Designing a nanobody against a DUF4440 domain-containing protein

The target is a DUF4440 domain-containing protein from Alphaproteobacteria, possibly a single domain of it. Its site spans helices bearing charged and nonpolar side chains and strands bearing both aromatic and acidic ones.

Target sequence: MGFQDDLTAAATEELDRAMSLGWAQLSKHTPWGDTFEGFTPEGREVCFERAYMWEGGSGGDIRVEVSVYEPRAFEDGVRLTRMITKDGSDG

Starting nanobody, 125 residues: QVQLVESGGGSVQAGGSLRLSCAASGSTSSIFILGWFRQAPGKEREGVAALFVATGTTYYADSVKGRFTVSLDNAKNTVYLQMNSLKPEDTALYYCAASIRGVGRGGGLFPTRYWGQGTQVTVSA

Predicted starting complex, target first:
């Protein structure tokens, strides 16, 4: 697996994890985010940044961004973005 | 472990300014986000401002955008909230919050947030 593909796989996993919470849960923590150190599928040590941002104003859609990068190399990392729309449902 | 100590709260007339400070100690090099929350009587705690340490990116609640500025002094491990053009609806207990980078794949979906004890801001008409 190439370097960029490896980082992308890690970012996708963390993005999917965040998206699974749904709008209601994410809205309670927006604007905020998290970061942590972890490993890619090929064992590469990386940093993750995951941000939750209002898209178009508070209470609207939420943009979720996940960045995966080697320490001190943020600019060479991978960033994925997904939107979660307000549907008001918790299940 | 991170400890957070707020200061700078007080009473001010509408239109005035205050600057809140939050001194961080402990594992401060692992802090990846610093920010401010507030809770008014009878309301849920809400996010006010956040700053990602590594990238310098800032975020604000719509109700304070353009009036409040979050900033970080890395040398002092201190985050500030400059509050200008204060309104009575800004009256609340303001909490400093920080999260540290974890270890291990996936982390938590919401990382542990370390909280200060809060500092009261009261804005009179």

Every structure and outcome here is computed, with no binding measurement behind it. Residues are numbered sequentially along each chain, without an antibody numbering scheme. Each step makes one mutation in the binder's best design so far.

Step 1 changes P to S at position 111 in CDR3, where the proline rests against target D34. Is this variant worth pursuing for binding?

Result: Not for binding, which is predicted to be about the same. The serine makes no lasting contact, so the proline's contact probably contributes little. P111 stays.

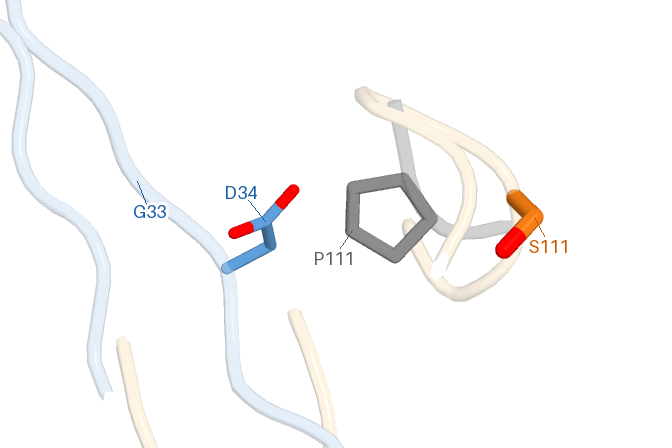
P to S at position 111 near target G33 and D34, with the old side chain gray, the new one orange and target residues blue. Each close-up shows one of several predicted models, with close polar atoms joined by dashes; some don't hold up in repeat predictions, and the text doesn't count them.

Step 2 changes I to Y at position 33 in CDR1, which lies against target W32 and G33. Were the binder to carry it, how would it fare?

Result: Likely worse than the best design so far. The variant cannot be placed reliably on the target. A tyrosine ring may be too bulky for this spot, and I33 stays.

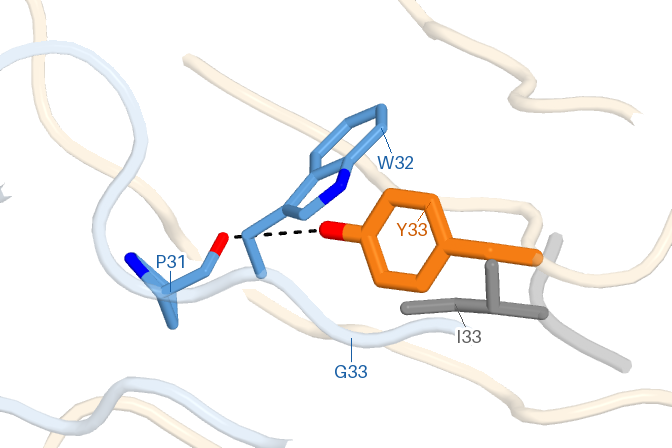
I to Y at position 33, with target P31, W32 and G33.

Step 3 changes Y to A at position 59 in CDR2, where the ring meets target M53. Is the variant predicted to bind more tightly?

Result: No, predicted binding is weaker, and no dependable arrangement of the complex emerges. Alanine is presumably too short to replace the ring against the methionine. Y59 stays.

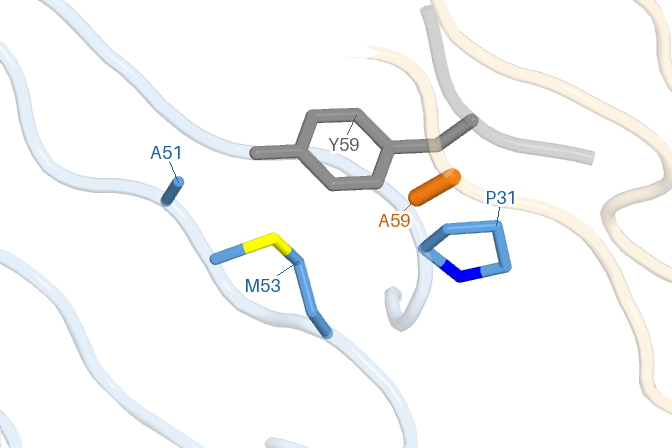
Y to A at position 59, with target P31, A51 and M53.

Step 4 changes F to Y at position 52 in CDR2, which sits against target E49 and A51. Is this variant worth pursuing?

Result: No, it is predicted to bind worse, and its position on the target is uncertain. The only addition is a hydroxyl, which may lack room or a hydrogen-bond partner. F52 stays.

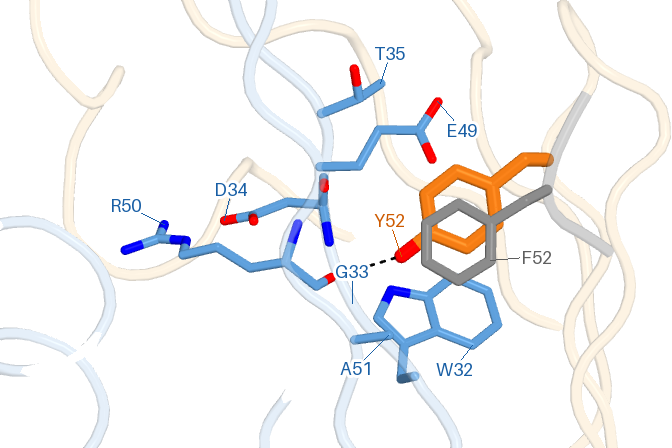
F to Y at position 52, with target residues including E49, R50 and A51.

Step 5 changes G to R at position 102 in CDR3, where the glycine only brushes target T35, F36 and E37. How would a binder carrying it fare?

Result: Likely far better, and this becomes the best design so far. The arginine itself holds no stable contact. Elsewhere, binder F37 gains target P31, while binder D62 leaves target G57. A positive charge may suit this acidic strand, but the contacts do not explain the gain.

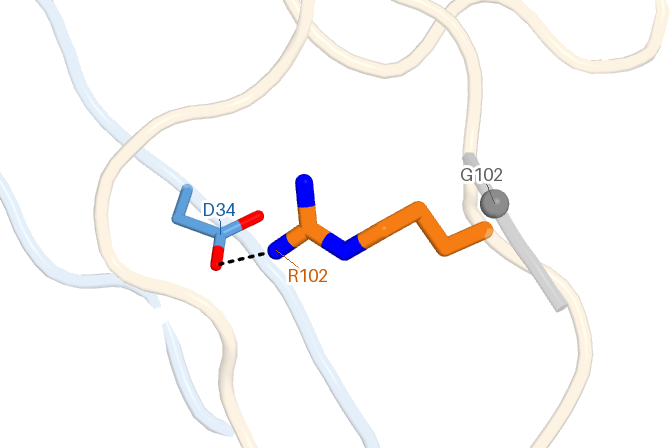
G to R at position 102 near target D34, with the old binder laid onto the new pose.

Step 6 changes F to H at position 110 in CDR3, where the ring nestles among target L21, Q25, L26 and H29. Is tighter binding predicted?

Result: No, predicted binding is far weaker. The histidine keeps no consistent hold on the target. Other contacts shift: binder R101 gains a salt bridge with target E37, for example, and binder F37 loses target P31. The leucine-lined patch probably suits a nonpolar ring better than a smaller, polar one. F110 stays.

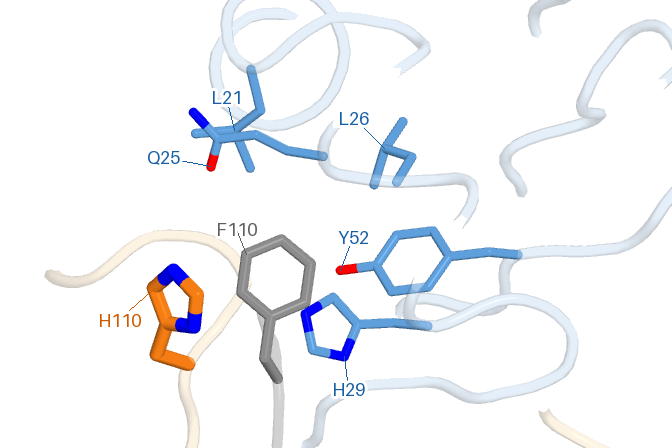
F to H at position 110, with target L21, Q25, L26, H29 and Y52.

Step 7 changes L to V at position 109 in CDR3. The leucine touches target L21, and its backbone hydrogen-bonds to target Y52. Is this variant worth pursuing?

Result: Not for binding, which is essentially unchanged in the prediction. Valine gives up both contacts and only grazes target D34, suggesting that neither is critical. L109 stays.

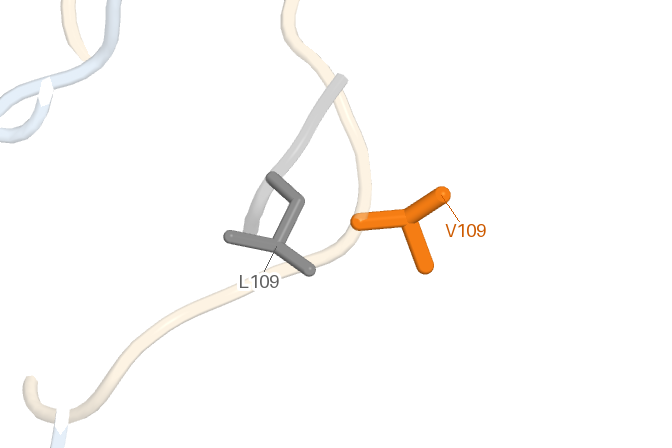
L to V at position 109, with the old binder laid onto the new pose.

Step 8 changes R to G at position 113 in CDR3. The arginine lies against target W32 and hydrogen-bonds to the backbone of target P31. How would the binder fare with glycine?

Result: Likely far worse, with no trustworthy placement on the target. Arginine can lie along a tryptophan ring while donating hydrogen bonds. Glycine's side chain is only a hydrogen, so it offers neither, and it may also loosen the loop. R113 stays.

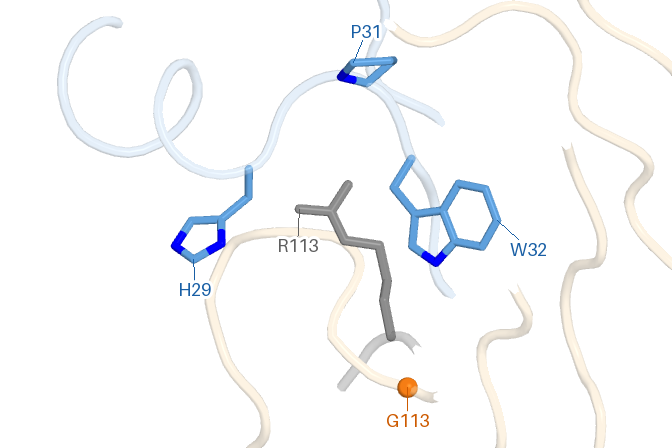
R to G at position 113, laid onto the earlier design's pose, with target H29, P31 and W32.

Step 9 changes L to M at position 34 in CDR1, which makes only glancing contact with target W32. Is the variant predicted to bind more tightly?

Result: Yes, and it becomes the best design so far. Methionine touches W32 just as lightly, so the contacts offer no explanation. Its flexible chain might fit better within the nanobody itself.

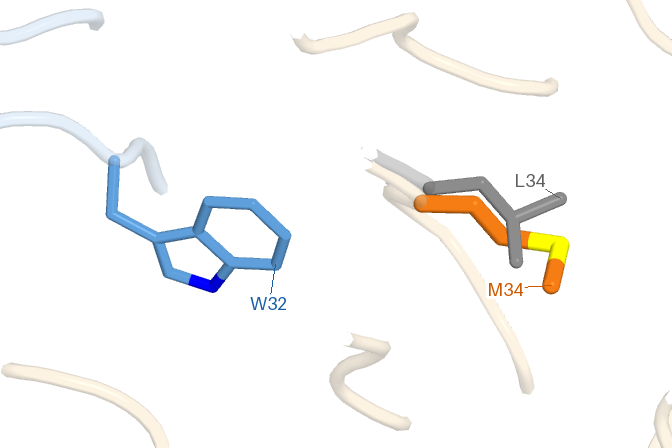
L to M at position 34, with target W32.

Step 10 changes F to G at position 32 in CDR1, where the ring presses against target D34 and T35. Is this variant worth pursuing?

Result: Yes, it is predicted to bind far better, and it is carried forward. Glycine merely skims target T35, but binder R102 now forms a salt bridge with target D34. Binder S99 meets target W32, binder F52 trades target G33 for T35, and binder Y59 loses some contact with target E65. Removing the ring plausibly lets neighboring residues reach the strand, giving its aspartate a charged partner.

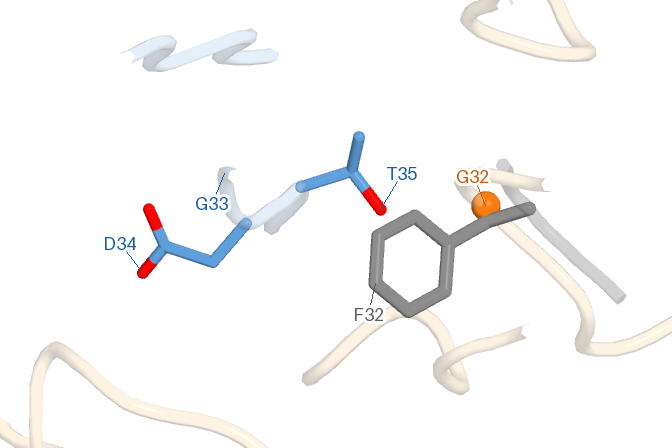
F to G at position 32, with target G33, D34 and T35.

Step 11 changes L to A at position 109, where the leucine now contacts target R17, A18, L21 and R50. How would the binder fare with alanine?

Result: Likely on par with the best design so far. Alanine makes only faint contact with target L21, D34, R50 and Y52. The backbones of binder R105 and G107 lose their hydrogen bonds to target R17, and R105 sits near that like charge. These shifts appear to cost little, and L109 stays.

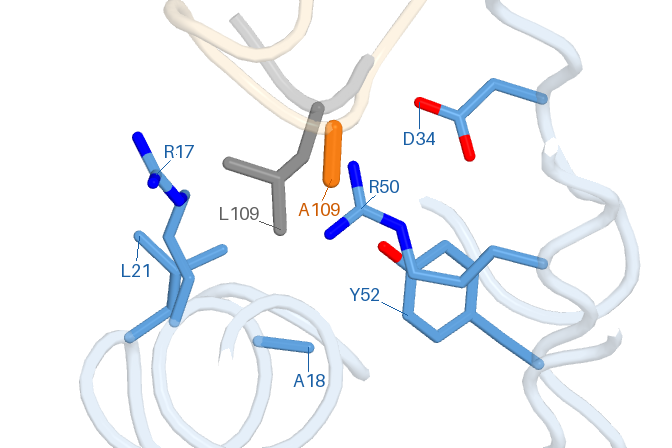
L to A at position 109, with target residues including R17, A18, L21 and R50.

Step 12 changes G to A at position 106 in CDR3, which scarcely reaches target R17. Is tighter binding predicted?

Result: No, predicted binding is essentially unchanged. Alanine stays just as marginal to R17, so the loop seems to accept a methyl group without using it. G106 stays.

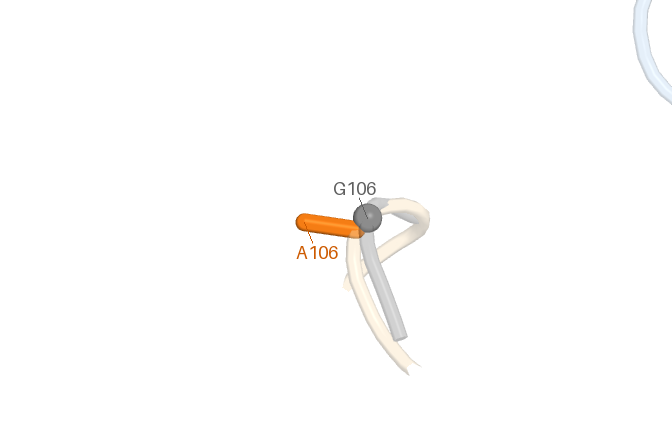
G to A at position 106.

Step 13 changes L to Y at position 109, again replacing the leucine against target R17, A18, L21 and R50. Is this variant worth pursuing?

Result: Not for binding, which is predicted to stay about level. Tyrosine keeps the contacts with R17 and L21, so there seems to be room for a ring but no reward. L109 stays.

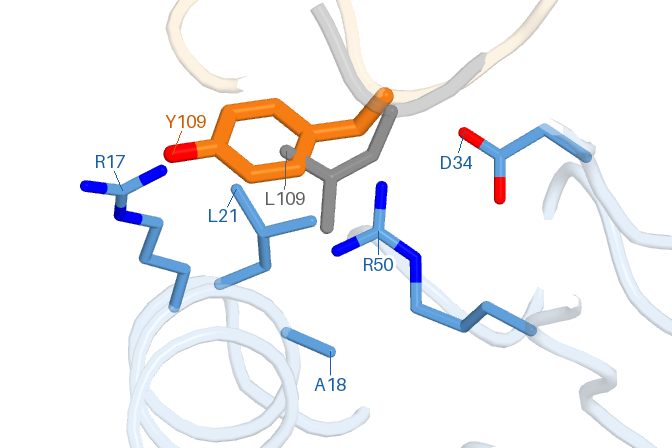
L to Y at position 109, with target R17, A18, L21, D34 and R50.

Step 14 changes L to P at position 109, starting from the same leucine contacts. How would the binder fare with proline?

Result: Likely on par. Proline retains only target L21, and binder F110 loses target Q25. The loop apparently tolerates even a constrained backbone here. L109 stays.

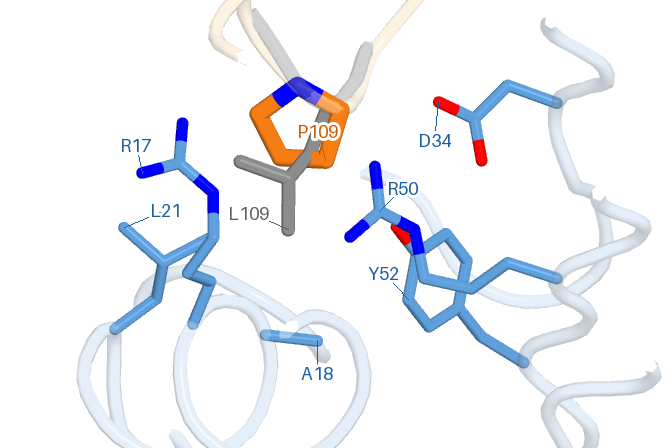
P in place of L at position 109, with target residues including R17, L21, R50 and Y52.

Step 15 changes L to F at position 109, the leucine still lying against target R17, A18, L21 and R50. Is the variant predicted to bind more tightly?

Result: No, the prediction hardly moves. Phenylalanine keeps all those contacts, and its backbone hydrogen-bonds to target Y52. Since small, large and rigid replacements fare alike, this side chain probably matters little. L109 stays.

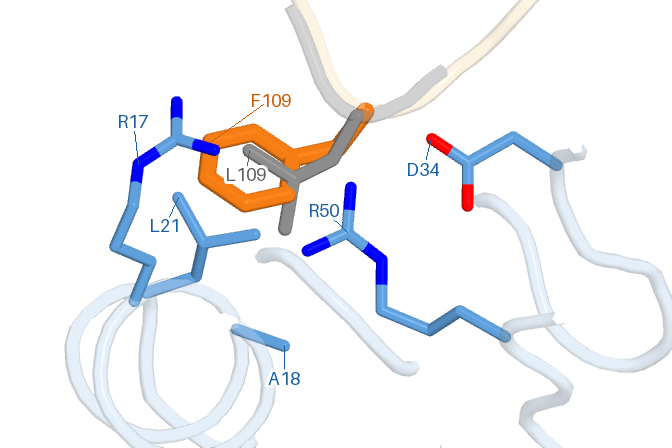
L to F at position 109, with target R17, A18, L21, D34 and R50.

Step 16 changes F to S at position 52, where the ring now covers target T35, E49 and A51. Is this variant worth pursuing?

Result: No, it is predicted to bind far worse. Serine hydrogen-bonds to target E49 but gives up the ring's packing. Binder I33 gains target T35, binder Y59 loses its hydrogen bond to target E65, and binder K65 approaches the like charge of target R63. Together with step 4, this suggests that the spot favors a ring with no polar addition. F52 stays.

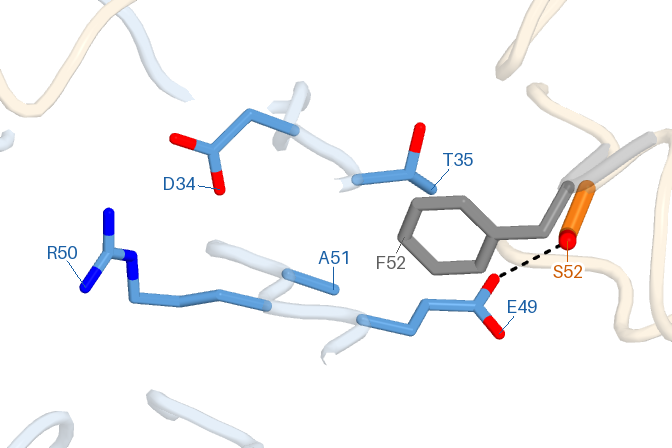
F to S at position 52, with target residues including T35, E49 and A51.

The best design overall comes from step 10 and carries G to R at position 102, L to M at position 34 and F to G at position 32. It is predicted to bind far better than the starting nanobody, with a confidently modelled interface.

Final sequence: QVQLVESGGGSVQAGGSLRLSCAASGSTSSIGIMGWFRQAPGKEREGVAALFVATGTTYYADSVKGRFTVSLDNAKNTVYLQMNSLKPEDTALYYCAASIRRVGRGGGLFPTRYWGQGTQVTVSA

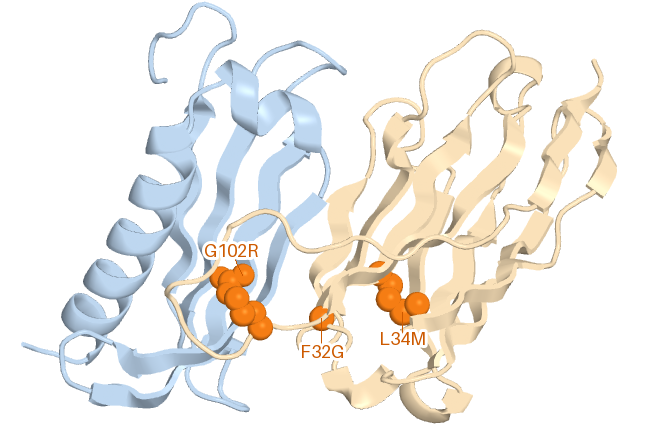
The whole final complex, with the target pale blue, the binder pale orange and side chains that differ from the start as orange spheres.

For this target, the predictions favor a binder that surrounds target W32, with compact, nonpolar I33 and the long arginine R113. They favor aromatic side chains at binder F110 against target L21 and L26, binder F52 over target T35, E49 and A51, and binder Y59 against target M53.

They also favor positive charge facing the target's acidic residues. Binder R102 pairs with target D34 once position 32 is glycine. Binder R101 pairs with target E37, and binder R105 with target E13 and E14, though neither of those arginines is tested by mutation. Methionine is preferred to leucine at binder position 34, for unclear reasons.

The predictions argue against bulky rings at binder positions 32 and 33, polar replacements at 52 and 110, and stripping back the side chains at 59 and 113. Position 109 accepts every replacement tried, as do 106 and 111 in more limited testing, without any predicted gain.